# Side-chain substitutions in an antibody Fv against Cphy_2298

The starting design is an antibody Fv modelled against helices and loops of the UPF0297 protein Cphy_2298 from Lachnoclostridium phytofermentans.

Target: MQEINNTQYFRVQKQPEIVVKDVIDIVYLALTEKGYNPVNQIVGYIMSGDPTYITNHRNARSLIMKVERDEILEELMHYYIDNHLKRR

Starting design: VH: QITLKESGPTLVKPTQTLTLTCSFSGFSLDDDGIAVGWIRQPPGKALEWLALINDDGSASHTTSLKTRLTISKDTSKNQVVLTMTNMDPVDTATYYCARIELSPGSMNKIPKIWGQGTTVTVSS VL: ELVLTQPPSVSAAPGQKVTISCSGSSSNSGRLVASWYQQLPGTAPKLLIYDNNKRASGIPDRFSGSKSGTSATLGITGLQTGDEADYYCGTYDFPGRASVFGGGTELTVL

All structures and substitution effects here are predicted, not measured. HC and LC mark the antibody's heavy and light chains, numbered sequentially rather than by an antibody scheme; other residues are the target's.

In CDR-H3, HC Leu102, Pro104 and Met107 lie across a surface that includes target Tyr36, Asn40 and Tyr53, while HC Lys109 pairs with target Asp50. HC Asp32 and Asp55 form salt bridges with target Arg61. From CDR-L3, LC Phe94 and Arg97 cover the target from Met47 to Asp50. Each variant is made from the parent sequence, the best design so far, and only improvements are carried forward.

1. Predicted affinity after HC M107Y and LC Y92L falls below that of the parent sequence. The tyrosine at HC 107 keeps methionine's packing against target Asn40 and Val43 but loses Gly44, while LC 92 remains peripheral. The ring may fit less well, although either substitution could be responsible.

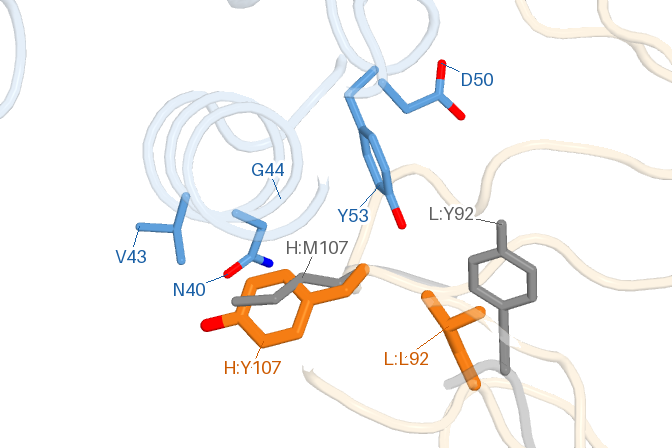
HC M107Y and LC Y92L near target Asn40, Gly44 and Tyr53, with old side chains gray, new ones orange and target residues blue. Here and below, any dashes link polar atoms that lie close in one sampled model; the text follows the consensus of the predictions, so the two can differ.

2. The computed result for HC N54Q is essentially unaltered binding. The longer CDR-H2 amide still rests on target Thr52 and adds hydrogen bonds to it and Asp50. However, HC Asp56 now lies near target Asp50, and repulsion between these acids may offset the gain.

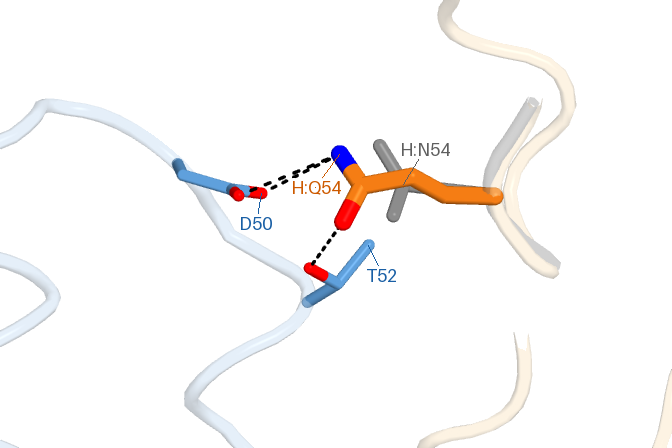
HC N54Q beside target Asp50 and Thr52, with the old binder superimposed on the new pose.

3. The variant combining HC M107P and LC P95I has higher predicted affinity and becomes the parent sequence. HC Pro107 trades packing on target Asn40, Val43 and Gly44 for Tyr53, keeping its backbone hydrogen bond to that residue. LC Ile95 settles against target Met47, which proline only grazed. Either nonpolar contact could explain the gain.

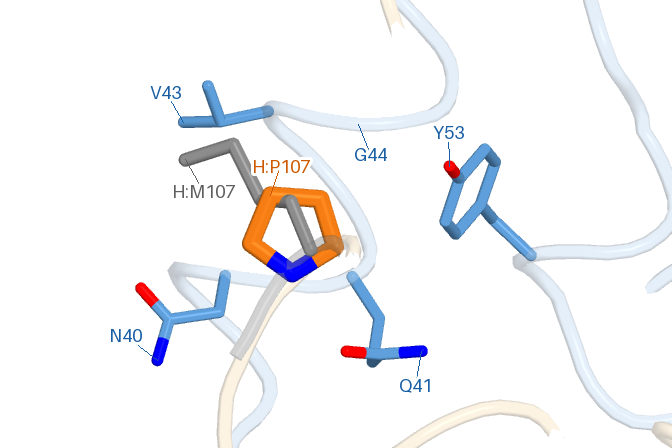
HC M107P among target Asn40, Val43, Gly44 and Tyr53.

4. HC S106T with LC F94V is predicted to have no appreciable effect. Threonine, like serine, only skirts target Asn40 and Gln41. LC Val94 stays against target Gly44 and exchanges Met47 for Tyr53, plausibly an even trade of hydrophobic surface.

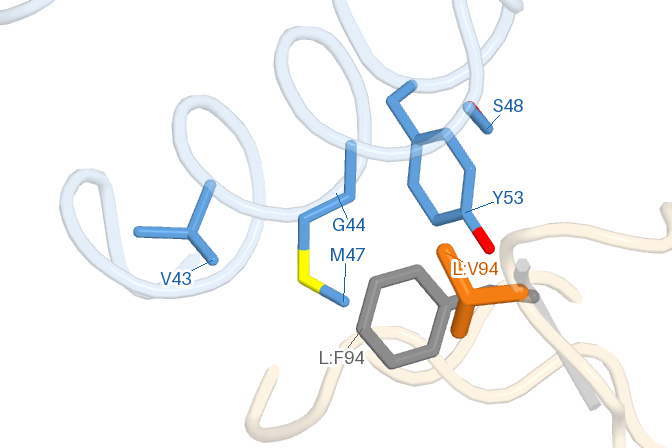
LC F94V beside target Gly44, Met47 and Tyr53.

5. After HC G33D, D55Q, P104Y and P107I, modelled affinity stands far below the parent's. HC Asp33 gains a hydrogen bond to target Tyr36, and the larger CDR-H3 residues add packing, but neutral HC Gln55 loses the salt bridge to target Arg61. That loss may contribute, as may removing prolines that restrain the loop.

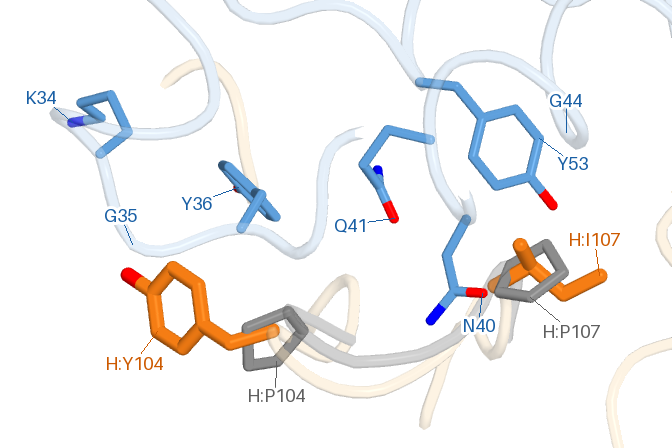
HC P104Y and P107I near target Gly35, Tyr36, Asn40 and Tyr53.

6. Much weaker binding is computed for HC N54Y. Tyrosine still contacts target Thr52, but HC Asp56 leaves that residue and takes over the Arg61 salt bridge from HC Asp55. A bulky ring here appears to disturb the neighboring CDR-H2 contacts.

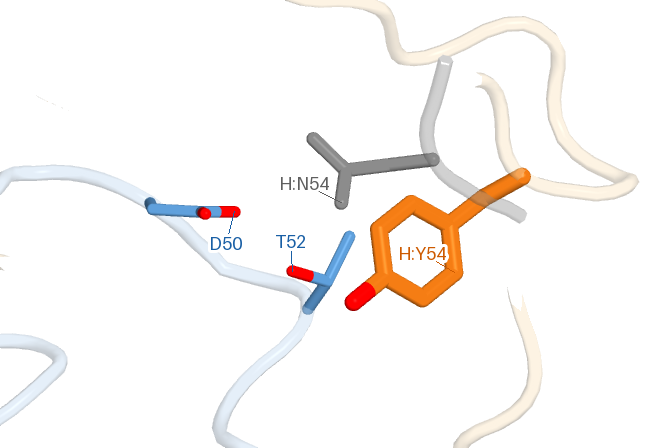
HC N54Y beside target Asp50 and Thr52.

7. The variant with HC D55H and LC F94M has lower predicted affinity than the parent sequence. Histidine lies against target Thr52 and Arg61, but offers the arginine a hydrogen bond in place of a salt bridge. LC Met94 keeps target Met47 and loses Gly44. The missing charge pair is a plausible cause, though it is not isolated.

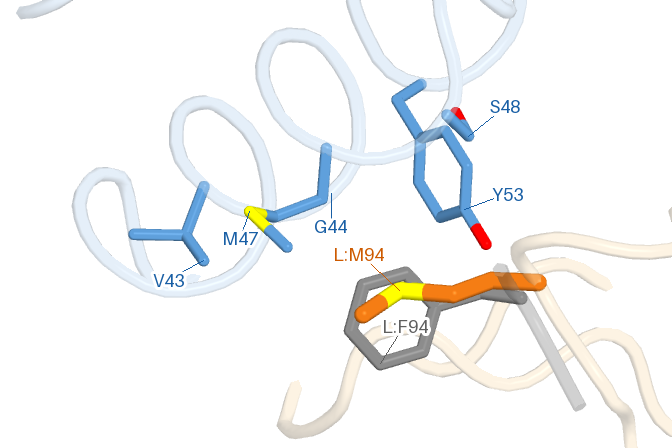
LC F94M near target Gly44, Met47 and Tyr53.

8. HC D56N is predicted to be favorable and joins the parent sequence. Both side chains rest on target Thr52, so the contacts alone do not explain the gain. Asparagine preserves the shape while removing a negative charge, which may ease repulsion from nearby target Asp50.

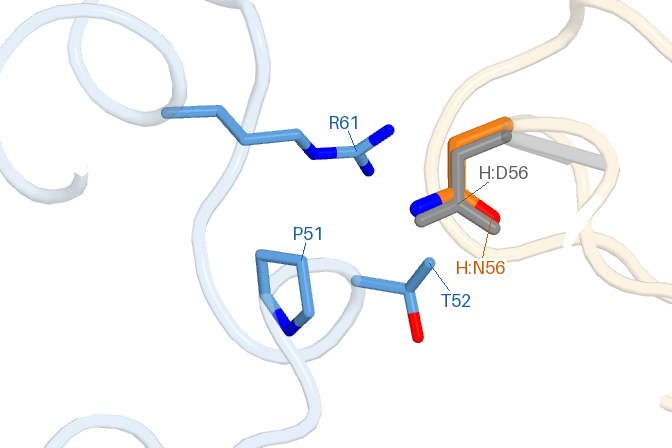
HC D56N beside target Pro51, Thr52 and Arg61.

9. Expected affinity after HC D32E and P107G is below that of the parent sequence. In CDR-H1, the longer glutamate reaches target Tyr36 but loses the Arg61 salt bridge, despite keeping its charge. HC Gly107 gives up packing on target Asn40 and Tyr53, along with the backbone hydrogen bond to Tyr53. Both changes could be costly.

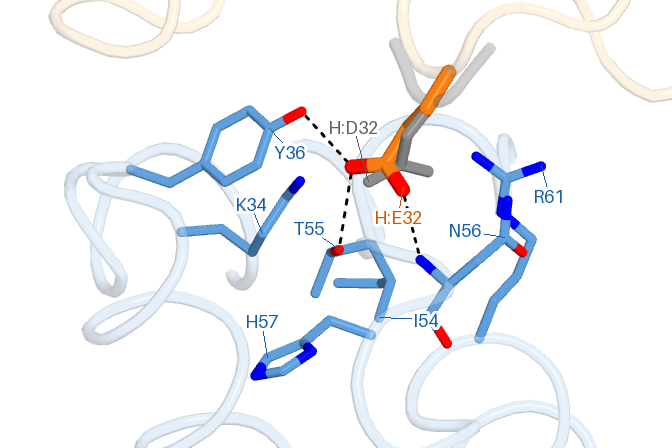
HC D32E among target Tyr36, Thr55, Asn56 and Arg61.

10. For HC L102F and S103Y with LC I95F and R97S, computed binding is far weaker. HC Phe102 shifts from target Tyr36 to Thr52, HC Tyr103 finds no stable partner, and HC Pro104 loses its hold on target Tyr36 and Asn37. LC Phe95 retains target Met47, but LC Ser97 seems too short to replace arginine's hydrogen bonds to the backbone of target Ser48 and Gly49.

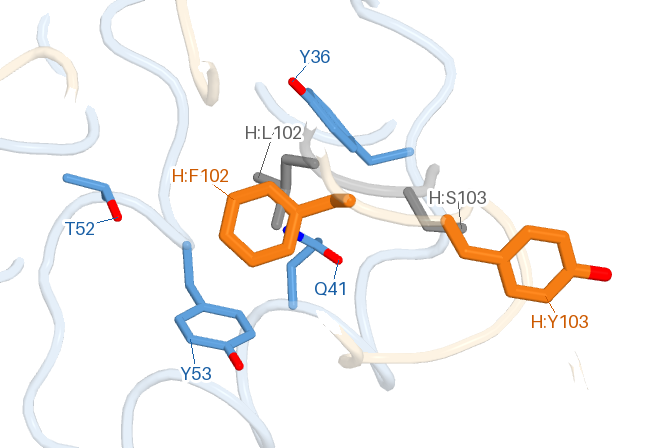
HC L102F and S103Y near target Tyr36, Gln41, Thr52 and Tyr53.

11. The variant carrying LC F94V alone has predicted affinity similar to the parent's. Valine again exchanges target Met47 for Tyr53 while keeping Gly44, which suggests that this position does not need an aromatic ring.

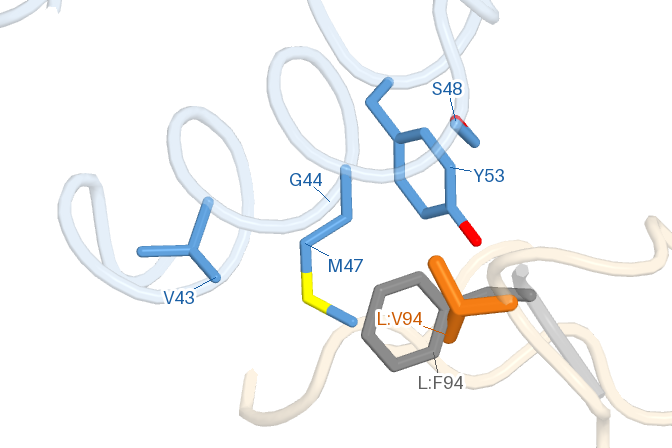
LC F94V among target Gly44, Met47 and Tyr53.

12. Together, HC P104L, S106Q and K109N and LC R97Y are predicted to be strongly unfavorable. The variant cannot be placed reliably on the target, so its contacts are unknown. In the parent sequence, HC Lys109 and LC Arg97 both meet target Asp50, and removing their positive charges may leave that acidic loop poorly matched.

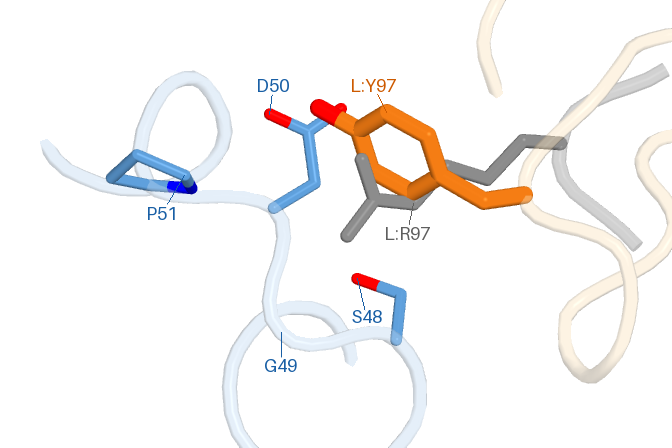
LC R97Y with target Ser48, Gly49, Asp50 and Pro51.

13. Modelled affinity after LC Y92W stands level with that of the parent sequence. Tryptophan forms a hydrogen bond to target Tyr53, which the old side chain only brushed, but HC Lys109 loses its packing against that same residue. The effects may cancel.

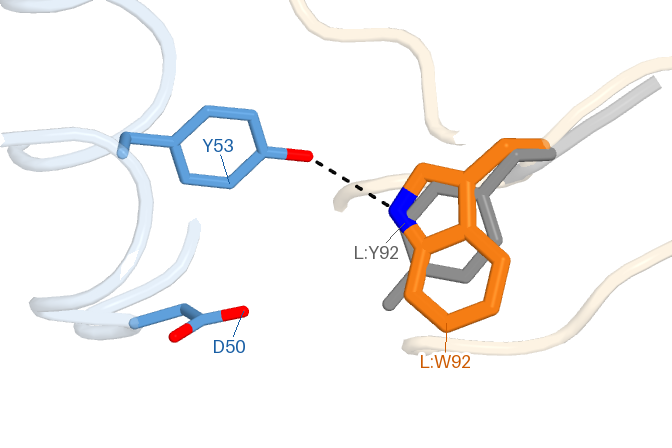
LC Y92W beside target Asp50 and Tyr53.

14. The computed result for HC N54F with S103T is much weaker binding. HC Thr103 stays peripheral. HC Phe54 still meets target Thr52, but HC Asn56 loses that contact, and packing on target Thr55 and Tyr36 also suffers. The resemblance to HC N54Y points to the aromatic ring as the likely cause.

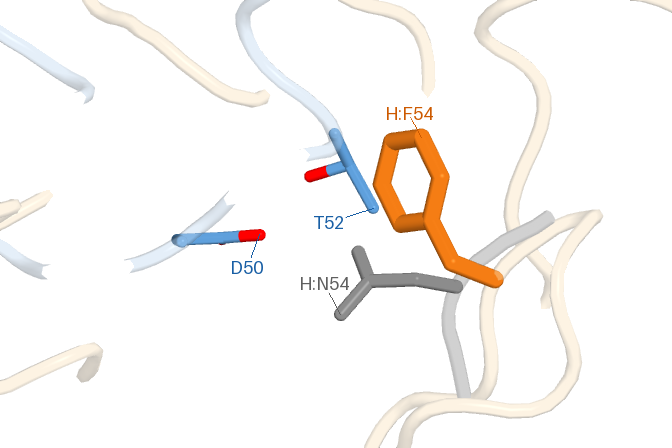
HC N54F beside target Asp50 and Thr52.

15. The variant combining HC P104K and P107M with LC F94V and I95P has higher predicted affinity and becomes the parent sequence. HC Lys104 preserves the contacts with target Tyr36 and Asn37 and adds a hydrogen bond to the backbone of target Lys34. The restored HC Met107 covers target Asn40, Val43 and Gly44. LC Val94 now spans target Gly44, Met47 and Tyr53, and the restored LC Pro95 also meets Met47. These side chains may complement one another, but none can be credited alone.

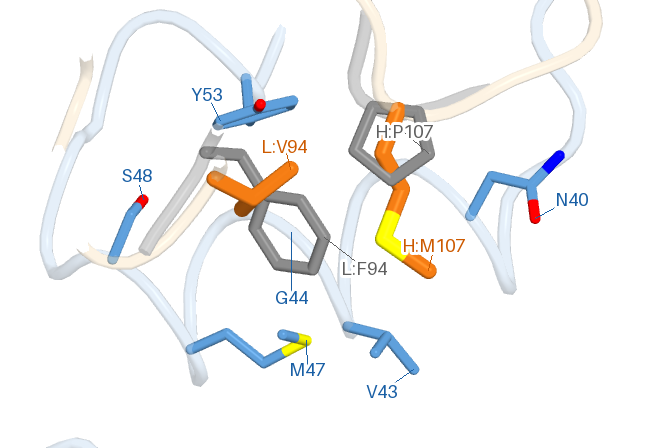
HC P107M and LC F94V among target Asn40, Val43, Gly44, Met47 and Tyr53.

16. HC S106N with LC V94Q, P95F and R97N is expected to be highly unfavorable. HC Asn106 remains marginal, and LC Phe95 keeps target Met47. Polar LC Gln94, however, loses valine's packing, and LC Asn97 lacks arginine's bonds to the target backbone. HC Met107 also loses its hydrogen bond to target Tyr53. A loosened CDR-L3 probably accounts for much of the decline.

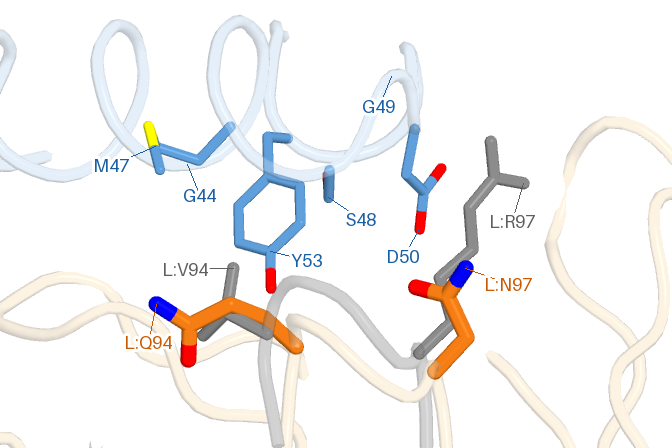
LC V94Q and R97N near target Met47, Ser48, Gly49 and Tyr53.

17. Predicted affinity after HC L102F, K104V, M107E and K109H lies far below the parent's. HC Phe102 and Val104 both let go of target Tyr36, and the backbone bonds from HC 104 and 105 to target Asn37 and Asn40 disappear. HC Glu107 brings a charge to a partly nonpolar patch and loses target Val43. HC His109 keeps neither the salt bridge to target Asp50 nor the hydrogen bond to Thr52. The cost cannot be assigned to one substitution.

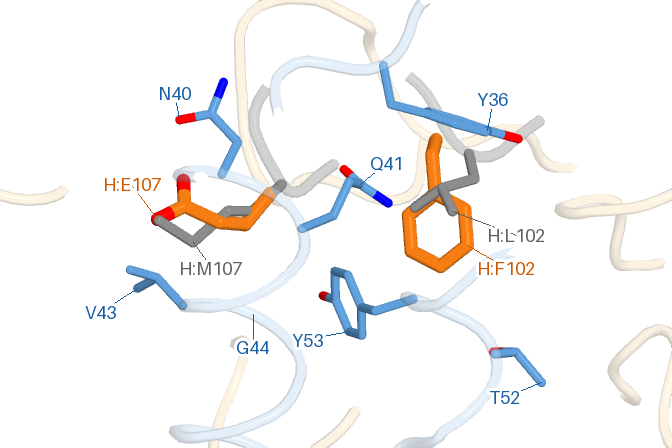
HC M107E and L102F among target Tyr36, Asn40, Val43, Thr52 and Tyr53.

The best design is variant 15, which is predicted to bind far better than the start. Its net substitutions are HC D56N, HC P104K and LC F94V.

Final design: VH: QITLKESGPTLVKPTQTLTLTCSFSGFSLDDDGIAVGWIRQPPGKALEWLALINDNGSASHTTSLKTRLTISKDTSKNQVVLTMTNMDPVDTATYYCARIELSKGSMNKIPKIWGQGTTVTVSS VL: ELVLTQPPSVSAAPGQKVTISCSGSSSNSGRLVASWYQQLPGTAPKLLIYDNNKRASGIPDRFSGSKSGTSATLGITGLQTGDEADYYCGTYDVPGRASVFGGGTELTVL

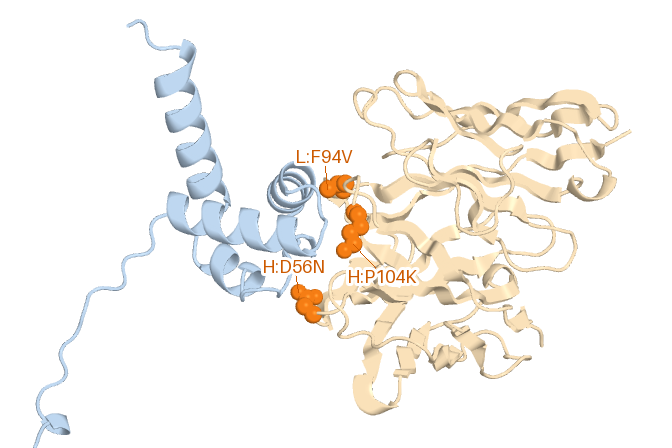
The whole final complex, with the target pale blue, the binder pale orange and side chains that differ from the start as orange spheres.

Against this target, the predictions favor matched charges around a nonpolar center. HC Asp32 and Asp55 pair with target Arg61, while HC Lys109 and LC Arg97 engage the loop bearing target Asp50. Beside target Thr52, neutral amides are preferred: asparagine or glutamine at HC 54, and asparagine over aspartate at HC 56.

In the center, the favored combination places HC Leu102 against target Tyr36 and Tyr53, with HC Met107, LC Val94 and LC Pro95 along the helix bearing Gly44 and Met47. Proline at HC 107 also serves in the company of LC Ile95. At HC 104, lysine or proline supports the backbone bond to target Asn37, and lysine also reaches target Lys34.

The predictions argue most directly against aromatic rings at HC 54. With less certainty, because the substitutions come in groups, they also disfavor breaking the salt bridges, shortening LC Arg97, placing phenylalanine at HC 102, and introducing polar side chains at HC 107 or LC 94. An added hydrogen bond offers little predicted benefit when neighboring contacts are lost in exchange.